A tyrosine flanked by glutamates, lysines and arginines marks a helical face of tubulin-specific chaperone A, the target of this antibody Fv. Everything said here about structures and binding comes from computation, not measurement.

Target: MSSTAELIKQCKVKTASVKRLHKEFLYYEKERDREQARVDKMKADNADASDLKQAENVLQESAMMIPQTRQRLEAAVAELQSFVSENEEDVKDTEELTAAKEMLAEIEKLFK

Starting binder: VH: EVQLVESGGGLVQPGGSLRLSCAASGFTFSDNRMSWVRQAPGKGLEWVSLIYVNSYTYYADSVKGRFIISRDNSKNTLYLQMNSLRAEDTAVYYCARVEVGFIMDVWGQGTTVTVSS VL: DIQLTQSPSFLSASVGDRVTITCRASQGIKFDLAWYQQKPGKAPKLLIYGADVLDSGVPSRFSGSGSGTEFKLTISSLQPEDFATYYCQQMYQFPRLTFGQGTRLEIK

Here is the predicted structure of the unmutated complex.
């Protein structure tokens, strides 16, 4: 059985994990979009085939990270949701619980 | 235990060349983009160059055409070939691991390049 | 290129103080900003990315805020090891990455 102080620390750590993965997911999407635009421009300009292949490999690397990061984000969200459901009364009226709920609400929009 | 160690700095005359190395350990080097950043004495940080996993490269305008970034994934080593060196290239040169969002989450200790006659 | 201007360039403070450093971008960069700490003779250390996300292992007394053109790094209760130079960096204009000129934080 964890002390209240331990639970508050856990709440903060789990919230920080969700926050980090959410930002990383957004960065991977932006990176993919930028690399896609570069590939599209190279195709329109009839760029050298070797250069285009290199650009397509960079795009593929960026795009692969999106589903992987989404899966990690979904797992972190589920863990935070379960923590809040189980421990809400024990960490009631804390800034850490408020931050956790705000983060979960923000992410809910992403997953619908 | 993630570590980056730069070497190859020294004193060189204007117009000369130097090759910097950055030895990486404690992570899968071939999975990461890498960058060089420099800092002139008493000045701030200046991005120099970046290389992708597949060796696609980008350069700051101040070094384009003179510096060549490269990597050897079999040796876990990043390189910077610096040609046609100028006094304004005098700096501590850091290598850095580039993570998602183009943040530089691990830096080496730096190697000093002095361009002077 | 996007220019980043930090204010103040120099700050003197006491252990225990709350300190805020501002970074202003010459054009909007959304949340594509990182903060680094550099001690004399040492390499920079990443503190914050995405404007407000702490890197792993960074003490919780550090926080970041802002979006668009104005960003802040706050240290809620200054510790002796926090006396350093702080740099912001934008990555909105990838691959052209630029740093602020730095803010030197010294003990009063």
């Amino acid at each position: 059985m964890s002390s209240t102080a331990e639970l508050i620390k856990q709440c903060k750590v789990k919230t920080a994990s969700v926050k980090r993965l959410h930002k990383e997911f957004l960065y991977y999407e932006k990176e993919r979009d930028r690399e896609q635009a570069r590939v599209d421009k190279m195709k329109a300009d009839n760029a050298d085939a070797s250069d285009l292949k290199q650009a397509e490999n960079v795009l593929q690397e960026s795009a692969m990270m999106i589903p992987q990061t989404r899966q990690r984000l979904e797992a972190a969200v589920a863990e935070l949701q379960s923590f809040v459901s189980e421990n809400e009364e024990d960490v009631k009226d804390t800034e850490e619980l408020t931050a956790a709920k705000e983060m979960l609400a923000e992410i809910e929009k992403l997953f619908k | 235990e993630v570590q980056l160690v730069e070497s190859g700095g020294g004193l060189v005359q204007p117009g000369g060349s130097l090759r910097l190395s950055c030895a990486a350990s404690g992570f899968t080097f071939s999975d990461n983009r890498m960058s060089w950043v420099r800092q002139a004495p008493g000045k701030g940080l200046e991005w120099v160059s970046l290389i992708y996993v597949n060796s696609y490269t980008y350069y700051a305008d101040s070094v384009k055409g003179r510096f060549i970034i490269s990597r050897d994934n079999s040796k876990n080593t990043l390189y910077l070939q610096m040609n046609s060196l100028r006094a304004e290239d005098t700096a501590v040169y850091y290598c850095a691991r580039v993570e998602v969002g183009f943040i530089m989450d691990v830096w080496g200790q730096g190697t000093t390049v002095t361009v002077s006659s | 290129d996007i220019q980043l201007t930090q204010s103040p360039s120099f700050l003197s403070a006491s252990v225990g103080d709350r300190v805020t450093i501002t970074c202003r971008a010459s054009q909007g960069i959304k949340f594509d900003l990182a903060w680094y700490q550099q001690k004399p003779g040492k390499a920079p250390k990443l503190l914050i990315y995405g404007a407000d996300v702490l890197d792993s292992g960074v003490p919780s007394r550090f926080s970041g805020s802002g979006s668009g053109t104005e960003f802040k790094l706050t240290i809620s209760s200054l510790q002796p090891e926090d006396f350093a130079t702080y740099y912001c960096q934008q990555m909105y204009q990838f691959p052209r990455l630029t740093f602020g000129q730095g803010t030197r934080l010294e003990i009063k």

HC and LC denote the binder's heavy and light chains, each numbered sequentially. The starting design, which has no reliable pose, is the initial running best.

## Candidate 1

HC p.Tyr56Arg/LC p.Asp52Phe/LC p.Val53Ala alters CDR-H2 and CDR-L2, where no contacts can be assigned. The predicted consequence is weakened binding. The pose stays uncertain, leaving the loss unexplained.

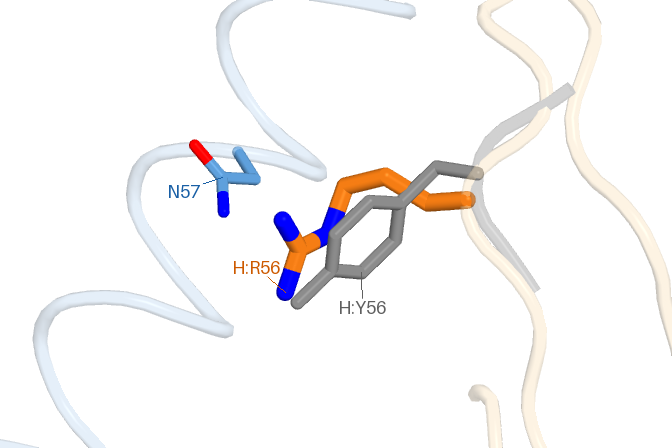
HC p.Tyr56Arg, superposed near target Asn57, with the old side chain gray, the new one orange and the target blue. Dashes in these pictures mark polar contacts in a single prediction; only those that persist from model to model count as bonds in the text.

## Candidate 2

LC p.Asp32Gln neutralizes a CDR-L1 acid with no known partner. The edit compromises predicted affinity. The charge may matter, but no dependable pose shows how.

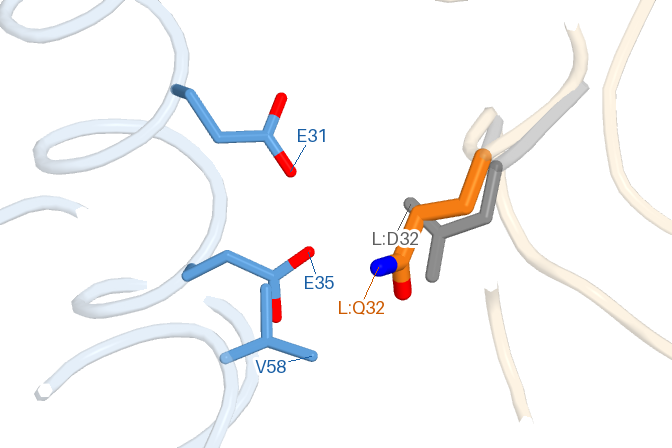
LC p.Asp32Gln, superposed near target Glu31, Glu35 and Val58.

## Candidate 3

HC p.Phe102Leu/LC p.Asp32Pro replaces a CDR-H3 ring and the same acid, neither reliably placed. The prediction flags an affinity loss. No contacts emerge to implicate either edit.

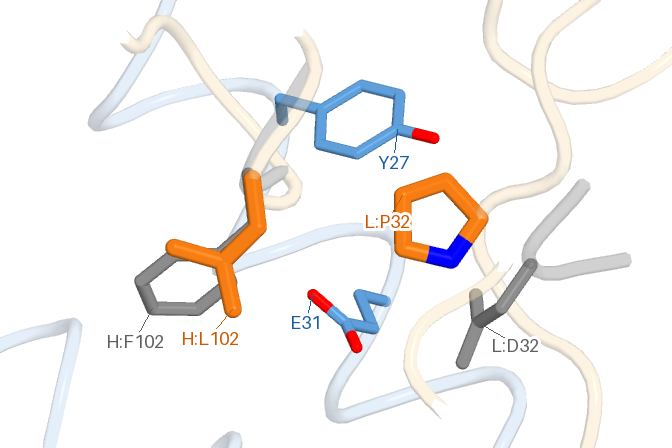
HC p.Phe102Leu/LC p.Asp32Pro, superposed near target Tyr27 and Glu31.

## Candidate 4

HC p.Ser55Asp/HC p.Gly101Asp adds acids to CDR-H2 and CDR-H3, at positions with unknown contacts. Weakened binding is the computed result. The pose remains unsettled and offers no reason.

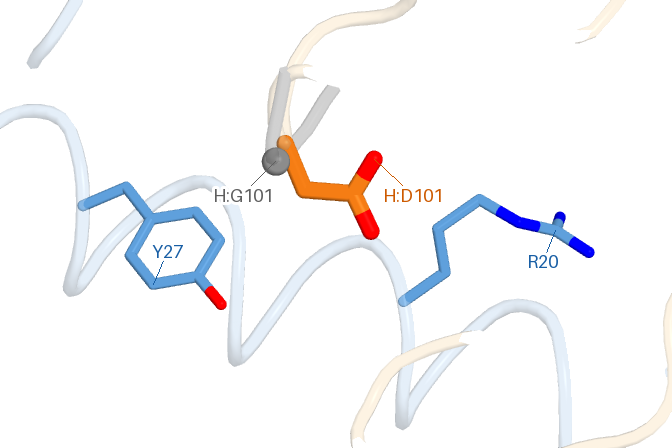
HC p.Gly101Asp, superposed near target Arg20 and Tyr27.

## Candidate 5

HC p.Ser55Thr/LC p.Tyr92Leu changes CDR-H2 and CDR-L3 residues with no established partners. The pair spares predicted affinity. LC Leu92 rests against target Arg34, while HC Thr55 finds no lasting contact. Neither edit is kept.

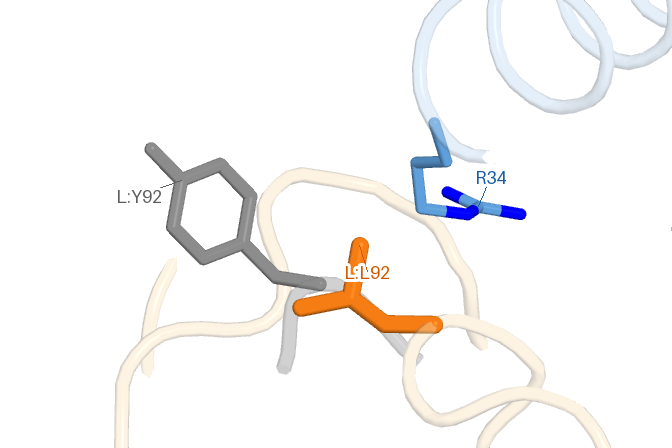
LC p.Tyr92Leu beside target Arg34.

## Candidate 6

HC p.Gly101Asn/LC p.Val53Pro restricts the backbone at two positions whose contacts are unresolved. The model flags a likely no-op for affinity. HC Asn101 lies against target Tyr27, and LC Pro53 engages nothing consistently. The running best stands.

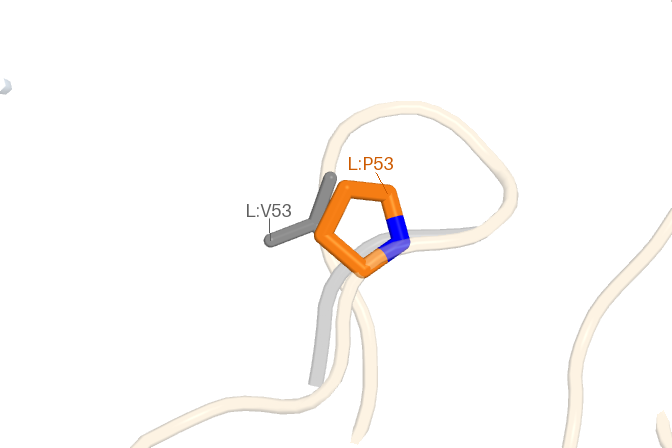
LC p.Val53Pro, superposed, with no target residue close enough to draw.

## Candidate 7

LC p.Tyr92Ile swaps the unplaced CDR-L3 ring for a branched aliphatic side chain. The predicted consequence is preserved binding. There is still no trustworthy pose, and the edit is dropped.

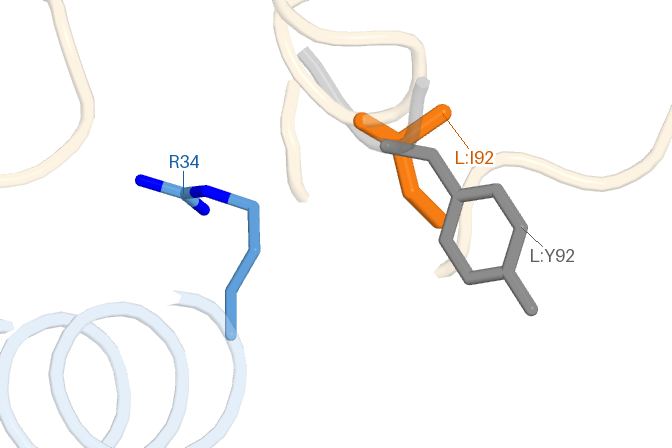
LC p.Tyr92Ile beside target Arg34.

## Candidate 8

HC p.Val100Phe enlarges a CDR-H3 residue with no assignable contacts. The edit boosts predicted affinity and gives a new running best. HC Phe100 packs against target Glu24, Tyr27 and Tyr28. Its ring probably covers a tyrosine-rich patch that valine is too short to fill, anchoring the pose.

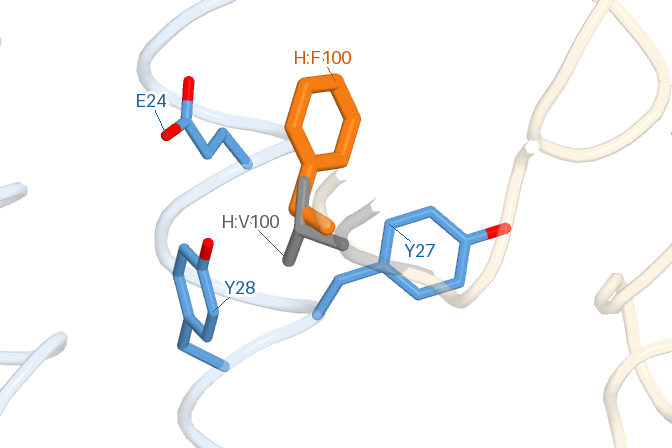
HC p.Val100Phe with target Glu24, Tyr27 and Tyr28.

## Candidate 9

HC p.Tyr56Arg, now alone, replaces a ring lying on target Gln54 and Val58. The prediction flags an affinity loss. The pose becomes uncertain, plausibly because a flexible cation covers that uncharged patch less well than a flat ring.

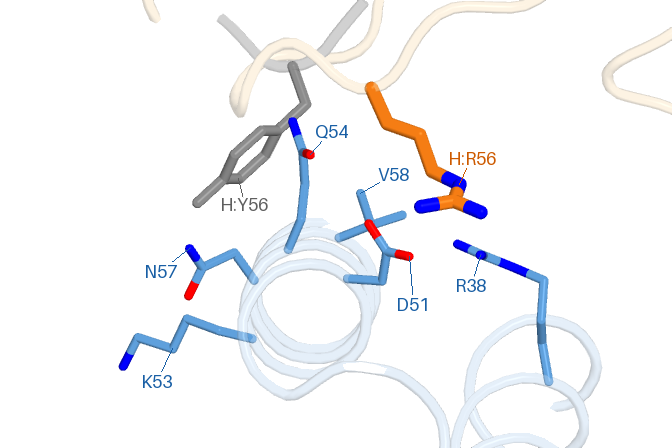
HC p.Tyr56Arg near target Lys53, Gln54, Asn57 and Val58.

## Candidate 10

HC p.Phe102Leu/LC p.Tyr92Thr removes two rings: HC Phe102 packs against target Glu31, and LC Tyr92 has a backbone hydrogen bond with target Arg34. The computed consequence is weakened binding.

Both replacements only graze target Arg34. HC Asn54 gains packing on target Val58, but LC Phe94 loses its contact with target Glu31 and its backbone bond to Arg34. The smaller side chains may jointly loosen this part of the interface.

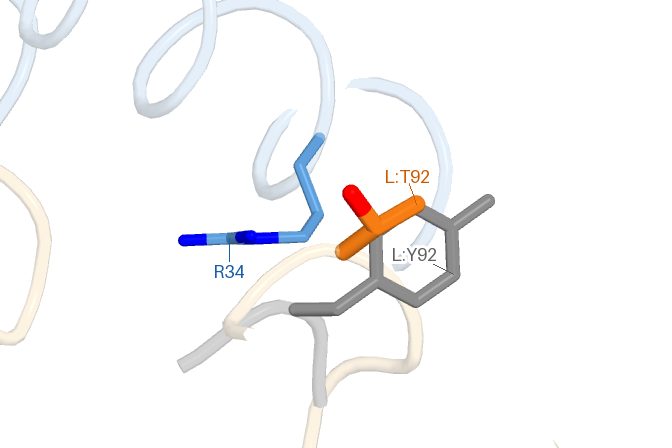
LC p.Tyr92Thr beside target Arg34.

## Candidate 11

HC p.Tyr52His changes a CDR-H2 ring that leans on target Val58. The edit compromises predicted affinity. No firm pose survives, perhaps because the smaller, more polar histidine shields the valine poorly.

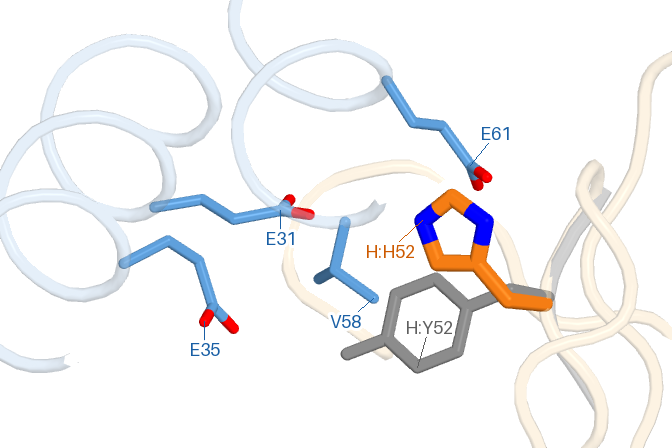
HC p.Tyr52His, superposed near target Glu31, Glu35, Val58 and Glu61.

## Candidate 12

HC p.Val53Tyr/HC p.Phe100Leu/LC p.Asp32Arg changes three contacting residues. HC Val53 meets target Glu61 through packing and a backbone hydrogen bond, and HC Phe100 covers target Glu24, Tyr27 and Tyr28. LC Asp32 touches target Tyr27 and forms a salt bridge with target Lys30.

The model flags an affinity loss. The pose is no longer reliable. Losing the anchoring ring and putting a cation opposite a lysine are both plausible, inseparable causes.

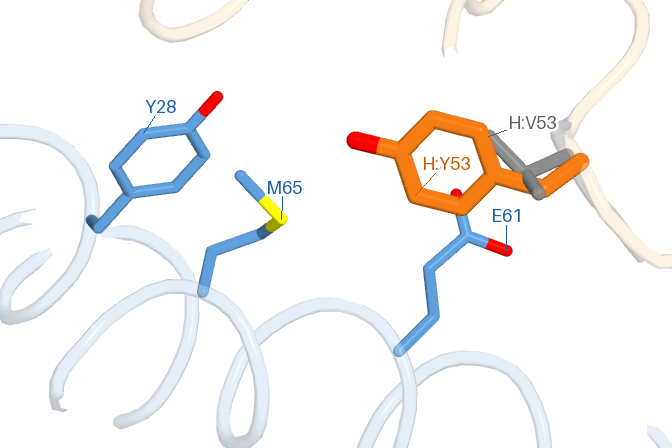
HC p.Val53Tyr, superposed near target Tyr28, Glu61 and Met65.

## Candidate 13

HC p.Val53His/HC p.Thr57His replaces the valine on target Glu61 and a threonine with no persistent contact. The predicted consequence is greatly weakened binding. Neither histidine can be placed with confidence. A ring at HC 53 may fit poorly, though neither ring tried there is tested alone.

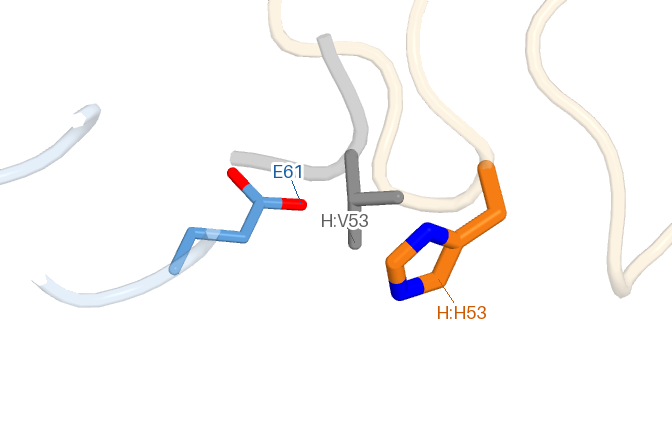
HC p.Val53His beside target Glu61.

## Candidate 14

HC p.Gly101Pro/LC p.Tyr49His/LC p.Phe94Ala spans both chains. HC Gly101 brushes target Tyr27, and framework LC Tyr49 brushes target Arg20 and Lys23. LC Phe94 packs against target Glu31 and Arg34, with a backbone bond to the latter.

The combination severely compromises predicted affinity and leaves no dependable pose. Alanine gives up the ring's surface, and proline may distort CDR-H3, but their shares are unknown.

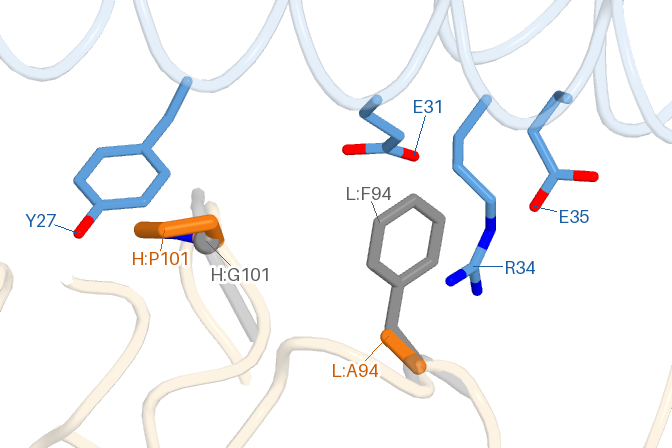
HC p.Gly101Pro/LC p.Phe94Ala, superposed near target Tyr27, Glu31, Arg34 and Glu35.

## Candidate 15

HC p.Val53Arg/LC p.Met91Gln changes the valine on target Glu61 and a CDR-L3 methionine without a stable contact. The prediction flags a large affinity gain, and both edits enter the running best.

HC Arg53 keeps the backbone bond and packing, adds a salt bridge to target Glu61 and reaches target Met65. LC Gln91 packs against target Tyr27. Elsewhere, the HC Thr57 backbone bonds to target Gln54, HC Tyr58 meets target Arg38, and LC Asp32 pairs with target Arg34, while LC Phe94 loses its backbone bond. Arginine's charge and long stem seem suited to the glutamate and methionine, but the edits share the credit.

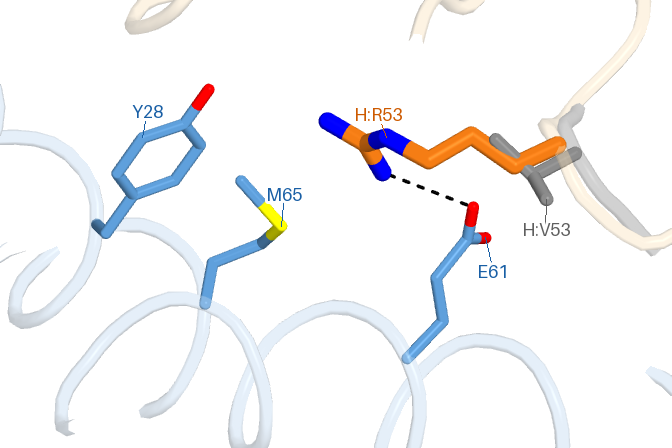
HC p.Val53Arg with target Tyr28, Glu61 and Met65.

## Candidate 16

HC p.Asn54Lys/HC p.Glu99Asp/LC p.Phe94Tyr touches three loops. HC Asn54 rests on target Glu61, HC Glu99 sits near the like-charged target Glu24, and LC Phe94 now packs against target Arg34 and Glu35. The computed consequence is strengthened binding, and all three are carried forward.

HC Lys54 makes a backbone bond with target Glu61 and packs against target Met64. HC Asp99 gains a salt bridge to target Arg20, though Glu24 remains close. LC Tyr94 covers target Glu31 and Arg34, with a backbone bond to Arg38. Together these apparently outweigh the lost hydrogen bonds from HC Tyr56 to target Asn57 and HC Gly101 to target Glu31, and the lost HC Tyr58 contact with target Arg38.

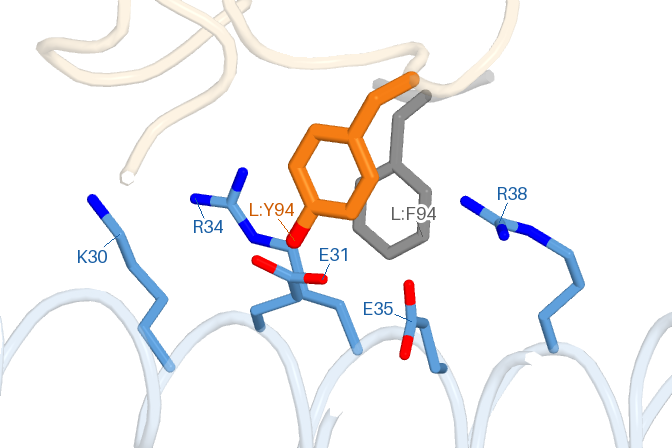
LC p.Phe94Tyr among target Lys30, Glu31, Arg34, Glu35 and Arg38.

## Candidate 17

LC p.Tyr94His shrinks the ring on target Glu31 and Arg34, at a residue with a backbone bond to target Arg38. The edit spares predicted affinity. Histidine keeps the packing and trades that bond for packing and a hydrogen bond with target Glu35, apparently an even exchange. Tyrosine stays in the running best.

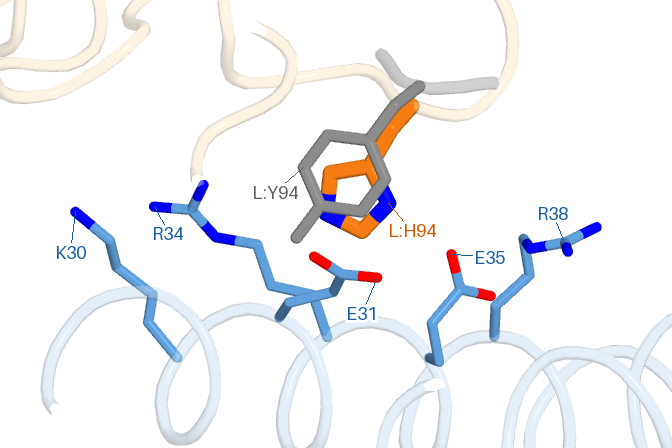
LC p.Tyr94His among target Lys30, Glu31, Arg34, Glu35 and Arg38.

## Candidate 18

HC p.Tyr58Asp/HC p.Asp99Trp/LC p.Gly50Val replaces a ring on target Gln54 and Val58, an acid paired with target Arg20, and a glycine skimming target Tyr27. The model flags a large affinity loss.

HC Asp58 holds no contact, and HC Trp99 only grazes target Glu24 and Tyr28. Target Arg20 also loses HC Phe100 packing and its HC Asp105 salt bridge. LC Val50 and LC Asp32 gain contacts with target Tyr27, and LC Lys30 no longer crowds target Arg34. These gains evidently cannot offset the losses at both ends of the site.

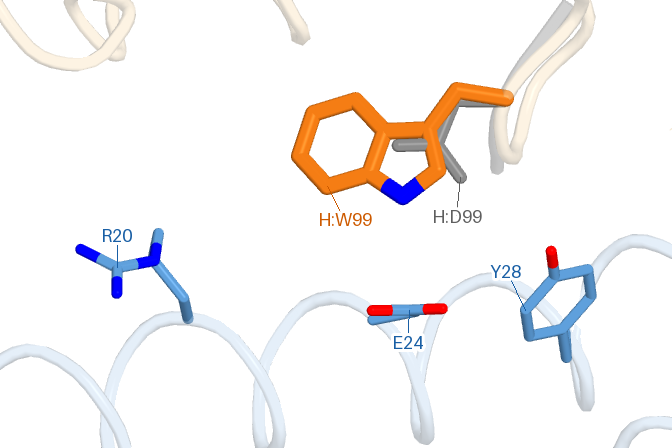
HC p.Asp99Trp near target Arg20, Glu24 and Tyr28.

## What the target wants

Candidate 16 is the overall best, with a confidently modelled interface and far better predicted binding than the start. It carries HC p.Val53Arg/HC p.Asn54Lys/HC p.Glu99Asp/HC p.Val100Phe/LC p.Met91Gln/LC p.Phe94Tyr.

Final binder: VH: EVQLVESGGGLVQPGGSLRLSCAASGFTFSDNRMSWVRQAPGKGLEWVSLIYRKSYTYYADSVKGRFIISRDNSKNTLYLQMNSLRAEDTAVYYCARVDFGFIMDVWGQGTTVTVSS VL: DIQLTQSPSFLSASVGDRVTITCRASQGIKFDLAWYQQKPGKAPKLLIYGADVLDSGVPSRFSGSGSGTEFKLTISSLQPEDFATYYCQQQYQYPRLTFGQGTRLEIK

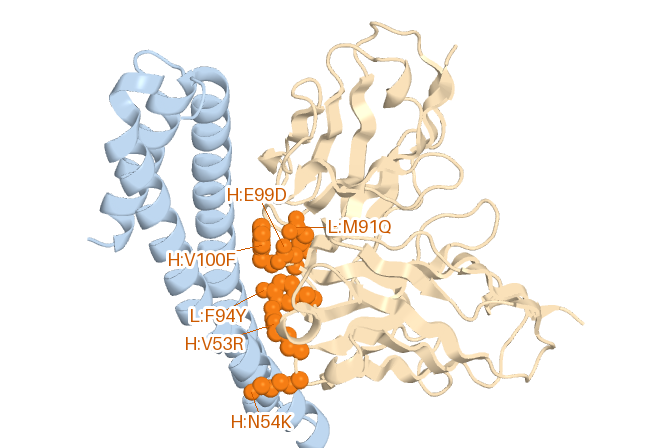
The final complex, with the target pale blue, the binder pale orange and side chains differing from the start as orange spheres.

The predictions favor an aromatic at HC 100 over target Tyr27 and Tyr28, the only gain isolated by a single edit. They also favor tyrosines at HC 52, 56 and 58 around target Val58, and long basic residues at HC 53 and 54 along target Glu61, Met64 and Met65. Rings at HC 102, LC 92 and LC 94 cover target Glu31 and Arg34, with tyrosine and histidine comparable at LC 94.

Complementary charges complete the modelled interface. HC Asp99, HC Asp105 and LC Asp55 pair with target Arg20, LC Asp32 with target Lys30 and Arg34, and HC Arg33 with target Glu31.

The predictions discourage arginine at HC 56, histidine at HC 52 and loss of the LC 32 acid. Rings at HC 53, proline at HC 101, tryptophan at HC 99 and stripping the other contacting aromatics also look risky, though that evidence comes from combined edits.